Substitutions in a minibinder against ribosomal protein uL10

The target was large ribosomal subunit protein uL10 from Bacillota.

Target sequence: MPATKKEKDQAIAELKESFSNAKVIVFTEYRGLNVKSLSALRRKMREAGGRLIVSKNTIATLAARETGLEGLEPFLTGPTALAFGFDDLVSVPKLITQFDKDYKQFQFKGGVVEGTVIGKDDVRNLAELPPREVLLAQVTGGFQASLYGLVNVLHGNIRKLVYAVEAVREKKAQEAS

Starting minibinder sequence: SELEEEANRMIENLDRQFDRTERLLDKRKREIDKKGGDAEKERKHYNLIKKMFDNNKRKFEKLKKEVKELEEMDNS

Modelled complex:
Amino acid sequence: MPATKKEKDQAIAELKESFSNAKVIVFTEYRGLNVKSLSALRRKMREAGGRLIVSKNTIATLAARETGLEGLEPFLTGPTALAFGFDDLVSVPKLITQFDKDYKQFQFKGGVVEGTVIGKDDVRNLAELPPREVLLAQVTGGFQASLYGLVNVLHGNIRKLVYAVEAVREKKAQEAS
Amino acid sequence: SELEEEANRMIENLDRQFDRTERLLDKRKREIDKKGGDAEKERKHYNLIKKMFDNNKRKFEKLKKEVKELEEMDNS
């Protein structure tokens, strides 16, 4: 059953919104999970403030390209599920790394954190960060958490600059025509 | 134009933010290096933060170049 052009375009648009809004994305290989295990993962993902999306690799590739993410091709091989974290950097990586330990058929490949492509070991390192509440209580020992916050602010401001530059480009294109 | 002025103001602000953040990262690296082998967890987290910073800096420098090129189109 081939998808219509409209259905394909809608699937791309939904993924683009998720790529744009996510603070972290983990690329997983879910092959071999039974329906019960996959349902449990989806429920735990929702409880963690995230979302698990199973997508065709061609659709995910197009959506990633259109949101300016390059270098994801190694992650988009074989049956792939994308685990999006929207609320924080830690909850989804922690869940995925725990699921990887608990289910031999489940693996993760790498991810994206605040627009930066990261490897499998980086995802594990994210999972080991203290919860936000613990970081606030450890001010003297939490200098790294403060730096994560600063880099996150830089990423957000870069996105605002992208929109500003696009506005300049569009105005100049109108004036030239 | 007002759009170009806004973009340049954002660039100036981001230049300062990147400079401040880089100084803090350099200070943190020196602290971790002084600790040696007992700072492995801190070193792993620093490396991840540095990777994120470097990627954002690269994107920022590309955007600055684009704004300059767009401004130069008006001068021909």
């Amino acid at each position: 059953m081939p998808a219509t052009k409209k259905e394909k375009d809608q699937a791309i648009a939904e993924l683009k919104e998720s790529f744009s809004n996510a603070k972290v994305i983990v690329f997983t290989e879910y092959r071999g999970l039974n329906v019960k295990s996959l349902s449990a993962l989806r429920r735990k993902m929702r409880e963690a403030g995230g979302r698990l999306i199973v997508s065709k690799n061609t659709i995910a590739t197009l959506a990633a390209r259109e949101t300016g993410l390059e270098g994801l091709e190694p992650f988009l091989t074989g049956p792939t599920a994308l685990a999006f974290g929207f609320d924080d950097l830690v909850s989804v990586p922690k869940l995925i790394t725990q699921f990887d330990k608990d289910y031999k058929q489940f693996q993760f490949k790498g991810g994206v954190v605040e627009g930066t492509v990261i490897g499998k070991d980086d995802v594990r390192n994210l999972a080991e960060l203290p919860p936000r509440e613990v970081l606030l209580a450890q001010v003297t020992g939490g200098f790294q958490a403060s730096l994560y916050g600063l880099v996150n602010v830089l990423h957000g401001n870069i996105r605002k600059l992208v929109y500003a530059v696009e506005a300049v480009r569009e105005k100049k294109a109108q004036e030239a025509s | 134009s007002e759009l170009e002025e806004e973009a340049n103001r954002m660039i100036e602000n981001l230049d300062r933010q990147f400079d401040r953040t880089e100084r803090l990262l350099d200070k943190r690296k020196r602290e971790i290096d002084k600790k040696g082998g007992d700072a492995e967890k801190e070193r792993k987290h620093y490396n991840l933060i540095k990777k994120m910073f470097d990627n954002n800096k690269r994107k920022f420098e590309k955007l600055k170049k684009e704004v300059k090129e767009l401004e130069e189109m008006d001068n021909s």

Nothing was measured in a lab: the structures were predicted, and every effect was judged from the modelled interface.

Trial 1 made the substitution N56Y in the binder's second helix, where the asparagine hydrogen-bonded to target H155 and lay against I158. Predicted binding was unchanged. The tyrosine reached the backbone of target E114 with a hydrogen bond and rested on V151 and H155, so it may have traded one set of interactions for another of similar worth. The starting design remained the parent sequence, the one on which the next substitutions were made.

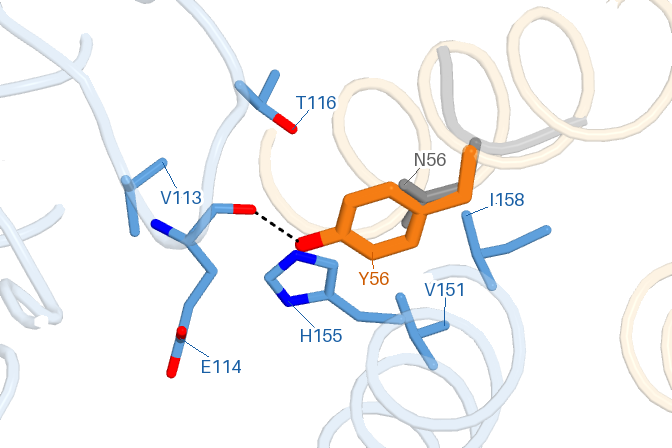
N56Y near target E114, V151 and H155, with the old side chain in gray, the new one in orange and target residues in blue. Throughout, dashed lines are the polar contacts of just the one model drawn; the text goes by what most predictions agree on, which may be fewer bonds.

Trial 2 combined L3E, E40K and H45M. Binder L3, at the start of the first helix, touched target A167, V168 and K171. In the second helix, E40 had no lasting contact, while H45 met target N125 and L129 and hydrogen-bonded to Q144. Predicted affinity stayed about level, and the set was dropped. E3 kept the leucine's partners, K40 did not engage the target, and M45 retained only L129. The substitutions could each have been neutral or could have offset one another.

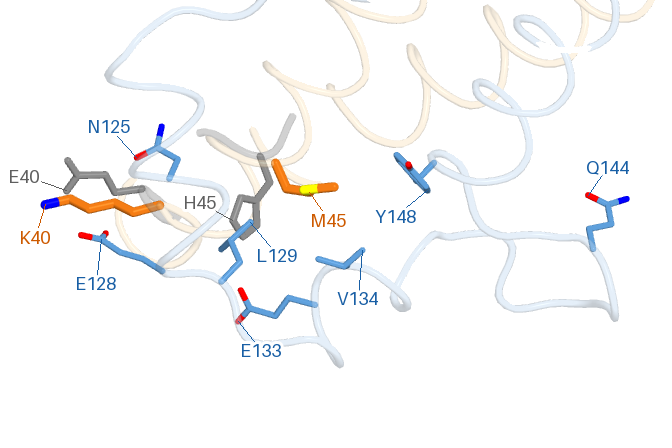
H45M and E40K, with target residues including N125, E128, L129 and Q144.

Trial 3 tested K62R, at a second-helix position with no consistent target contact. The variant was expected to bind about as tightly as the parent sequence and was not kept. The arginine found no partner either, and exchanging positive side chains away from the target probably mattered little.

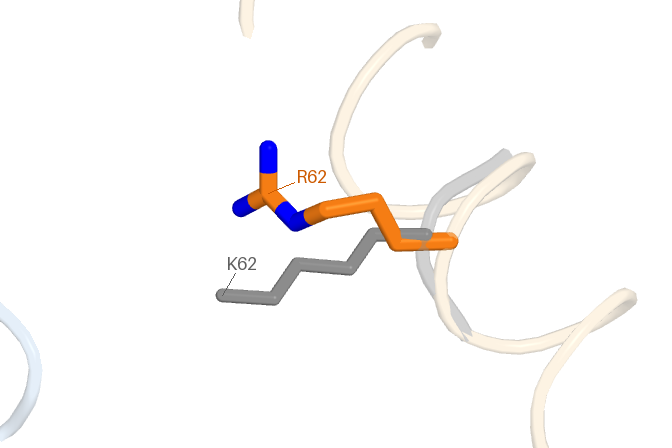
K62R, with no target residue close enough to be drawn.

Trial 4 tried L3E alone, replacing the leucine that lay against target A167, V168 and K171. It made no real difference to predicted affinity, and the parent sequence stood. The glutamate touched the same residues. Its methylene groups can cover some nonpolar surface and its charge suits a nearby lysine, which may explain why this edge position accepted either side chain.

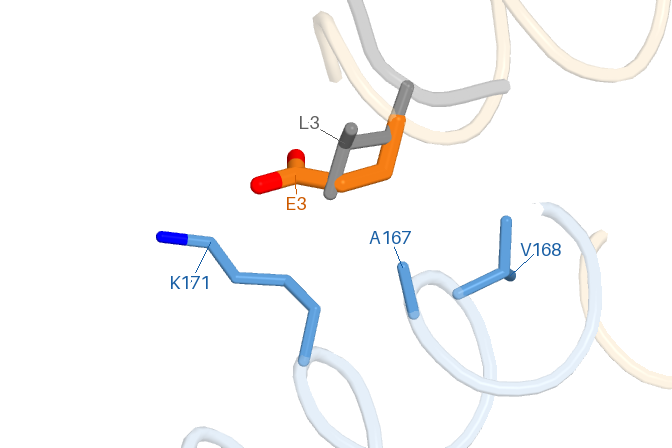
L3E beside target A167, V168 and K171.

Trial 5 introduced A7M in the first helix, where the alanine only grazed target L161. Predicted binding held steady, so the alanine stayed. The methionine reached target A164, V165 and V168, but binder L70 lost V168 and binder L3 lost K171. The longer side chain may have redistributed the packing more than it added to it.

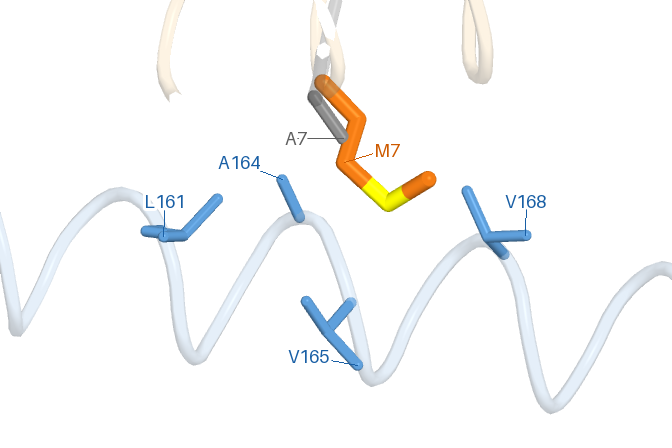
A7M among target L161, A164, V165 and V168.

In trial 6, E4Q removed the charge from a first-helix glutamate that contacted target V168 and formed a salt bridge with K172. This was not expected to alter affinity appreciably, and it was set aside. The glutamine only brushed those residues. Exposed salt bridges often contribute little because water competes for the charges, and binder D74 offered K172 another partner.

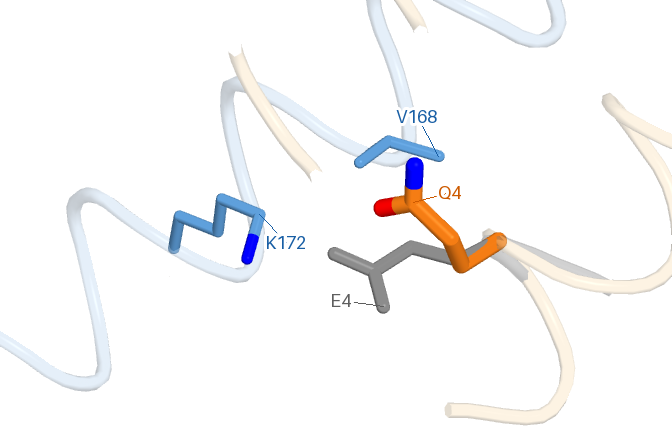
E4Q next to target V168 and K172.

Trial 7 made L14V, shortening a first-helix leucine that rested on target N157 and L161. Predicted affinity was about the same, and the parent sequence was retained. The valine lost L161 and came only marginally close to L154 and N157. Binder M10, I11, F60 and L63 also covered L161 in the parent sequence, which perhaps made this contact dispensable.

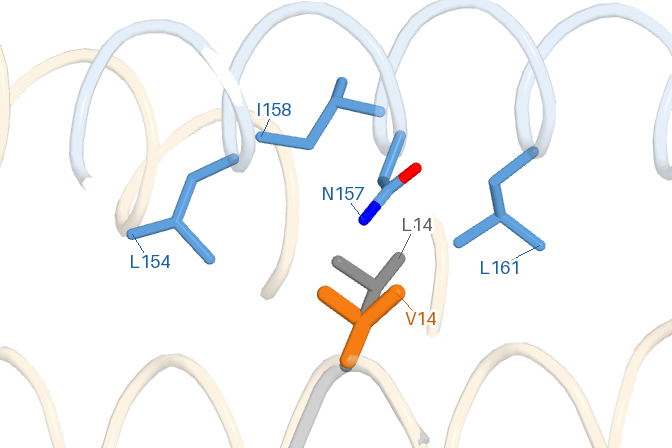
L14V facing target L154, N157, I158 and L161.

Trial 8 brought together L3E, K44I and N56Y. Binder L3 had touched target A167, V168 and K171, K44 in the second helix had leaned on N125, and N56 had contacted I158 and hydrogen-bonded to H155. The combination was predicted to bind more tightly, and it became the parent sequence. E3 and I44 kept their predecessors' partners, while Y56 again hydrogen-bonded to the target E114 backbone and lay against V151 and H155. Binder I49 also gained contact with V151.

Since L3E and N56Y had each been neutral alone, it is tempting to credit K44I, which put a nonpolar side chain near target L129. But K44I was never tested by itself, and the gain may have needed the substitutions together.

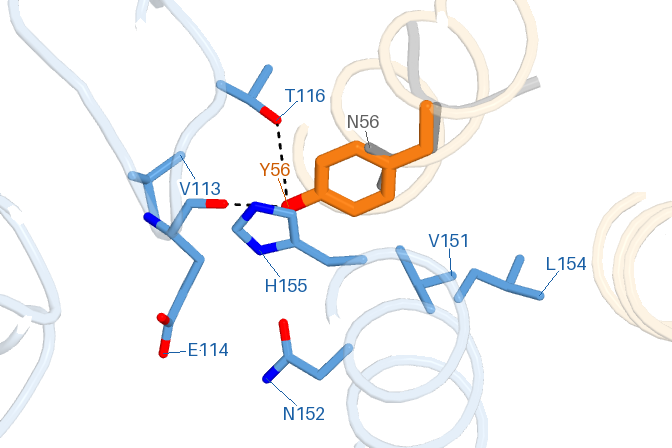
N56Y with target residues including E114, V151 and H155.

Trial 9 tested Q17K in the first helix, where the glutamine touched target L154 and hydrogen-bonded to N157. Predicted binding neither rose nor fell appreciably, and the glutamine was kept. The lysine made only glancing contact with those residues, suggesting that the hydrogen bond was not a major support.

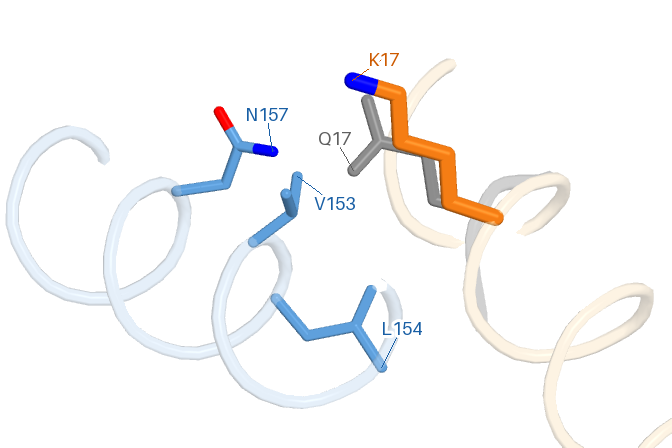
Q17K near target V153, L154 and N157.

Trial 10 combined L14I, E42A and K51A. Binder L14 contacted target N157 and L161. In the second helix, E42 met target Q144, partly through a backbone hydrogen bond, and K51 formed a salt bridge with D122. The variant was expected to be about as strong a binder as the parent sequence and was not carried forward. I14 preserved the leucine's contacts, while neither alanine engaged the target. The lost polar interactions were probably modest contributors, although opposing effects could have been hidden within the set.

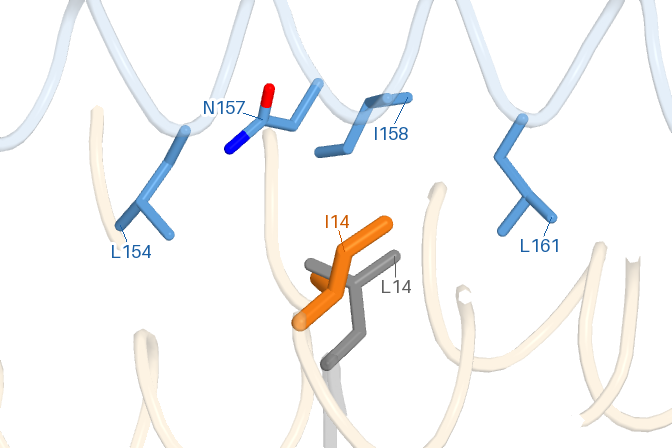
L14I facing target L154, N157, I158 and L161.

Trial 11 made L70I near the end of the second helix, where the leucine lay against target V168 and R169. Predicted affinity was essentially unchanged, and the leucine stayed. The isoleucine held those contacts and added K172, while binder E66 lost touch with V165. Either branched nonpolar side chain seemed able to cover this patch.

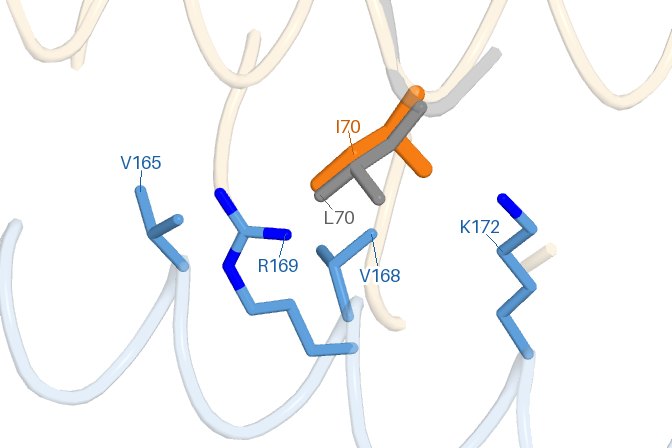
L70I with target V165, V168, R169 and K172.

Trial 12 introduced I49T in the second helix, replacing an isoleucine that sat against target L147, Y148 and V151. The substitution was expected to enhance affinity and joined the parent sequence. The threonine kept V151 and hydrogen-bonded to target Q144. Nearby, binder I44 reached target L129, and K41 hydrogen-bonded to the backbone of E128. Threonine is branched like isoleucine but smaller and carries a hydroxyl, so it may have suited this boundary between polar and nonpolar surface and let the helix settle differently.

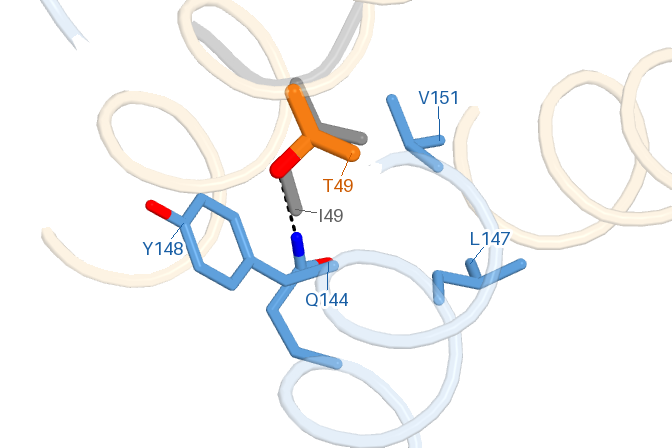
I49T among target Q144, L147, Y148 and V151.

Trial 13 combined L24I, Y56H and L63F. Binder L24, in the first helix, touched target L147. Y56 lay on V151 and hydrogen-bonded to H155 and the E114 backbone, and L63, in the second helix, contacted L161, V162 and V165. Predicted affinity was lower, and the set was discarded. I24 shifted to target L150, and F63 lost V165. H56 touched V151, H155 and I158 but made neither of the tyrosine's hydrogen bonds, and binder T49 lost its bond to Q144. The shorter reach of histidine is a plausible cause, but so is a poorer fit at either of the other positions.

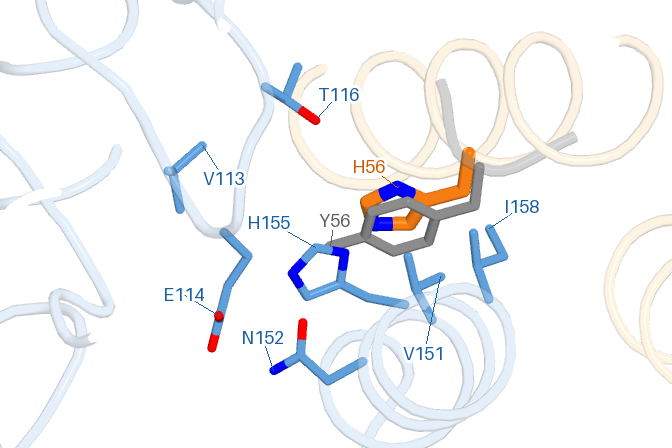
Y56H with target residues including E114, V151, H155 and I158.

Trial 14 tested F53I in the second helix, where the phenylalanine covered target V151 and L154. The variant was predicted to bind more weakly, so the phenylalanine was retained. The isoleucine reached only V151. In the first helix, binder Q17 also lost target L154, and L24 lost L147. The large ring probably filled space that a smaller side chain could not, and may have helped position the neighbouring helix.

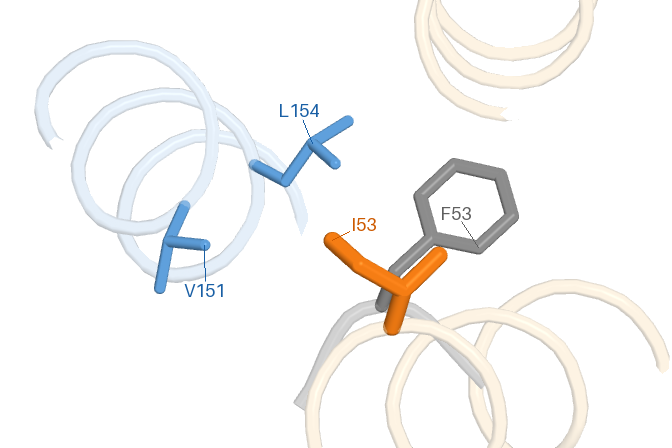
F53I beside target V151 and L154.

Trial 15 applied K62R to the current parent sequence, in which the lysine still had no regular target partner. Predicted binding was again unchanged, and the substitution was left out. This time the arginine formed a salt bridge with target E70. As with the charge pairs removed earlier, a peripheral salt bridge appeared to count for little.

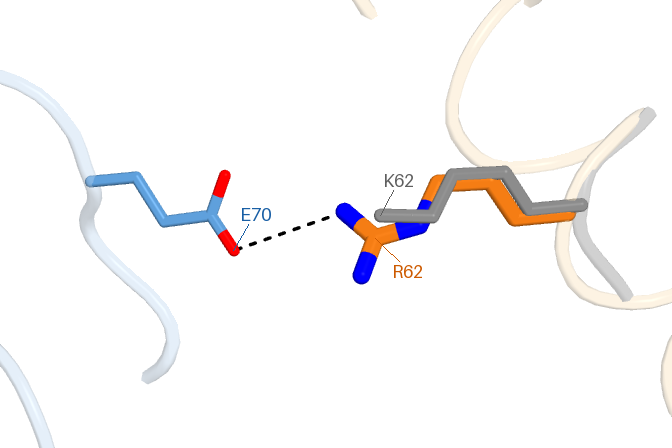
K62R with target E70.

Trial 16 made H45M alone, replacing a histidine that now touched target Q144 and Y148. Predicted affinity was higher, and the substitution was kept. The methionine lay between target L129 and Y148, and binder M52 regained V113, although K41 lost its hydrogen bond to the E128 backbone. A flexible nonpolar side chain probably suited the leucine and the aromatic ring better than histidine did.

The same substitution had brought no gain as part of trial 2. There it cost a hydrogen bond to Q144, did not reach Y148 and came with other changes. Its benefit may therefore have depended on the surroundings created by I44 and T49.

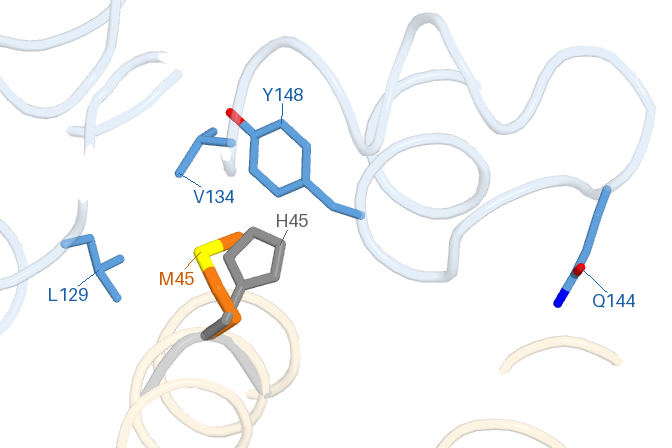
H45M among target L129, V134, Q144 and Y148.

The best design overall was the one from trial 16, carrying L3E, K44I, H45M, I49T and N56Y. It was expected to be a far stronger binder than the starting design, and its interface was modelled with confidence.

Final sequence: SEEEEEANRMIENLDRQFDRTERLLDKRKREIDKKGGDAEKERIMYNLTKKMFDNYKRKFEKLKKEVKELEEMDNS

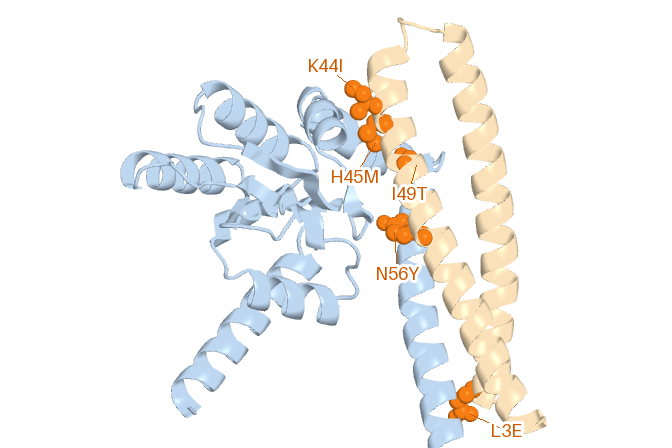
The whole final complex, with the target in pale blue, the binder in pale orange and the side chains that differ from the start as orange spheres.

The predictions favored a binder that covers the nonpolar stripe on the target running from L147 through V151, L154, I158 and L161 to V165 and V168. Binder F18, M52, F53, F60 and L63 lay along it, although F18, M52 and F60 were never varied. The clearest preference within this core was for a large aromatic ring at position 53, over target V151 and L154.

Toward target L129 and Y148, the predictions favored methionine at binder position 45, with the smaller threonine at 49. The threonine's hydrogen bond to Q144 was absent from the final model, so its size may have mattered as much as its hydroxyl. Isoleucine at 44 and tyrosine at 56, which bridged the target E114 backbone and H155, belonged to the favored combination without being shown to help alone.

The predictions argued against shrinking F53 to isoleucine and against making L24I, Y56H and L63F together. They offered little reward for adding bulk at position 7, exchanging aliphatic side chains at 14 and 70, or adjusting salt bridges at the rim. They favored close nonpolar fit around target L129, Y148, V151 and L154, with each side chain chosen in the context of its neighbours.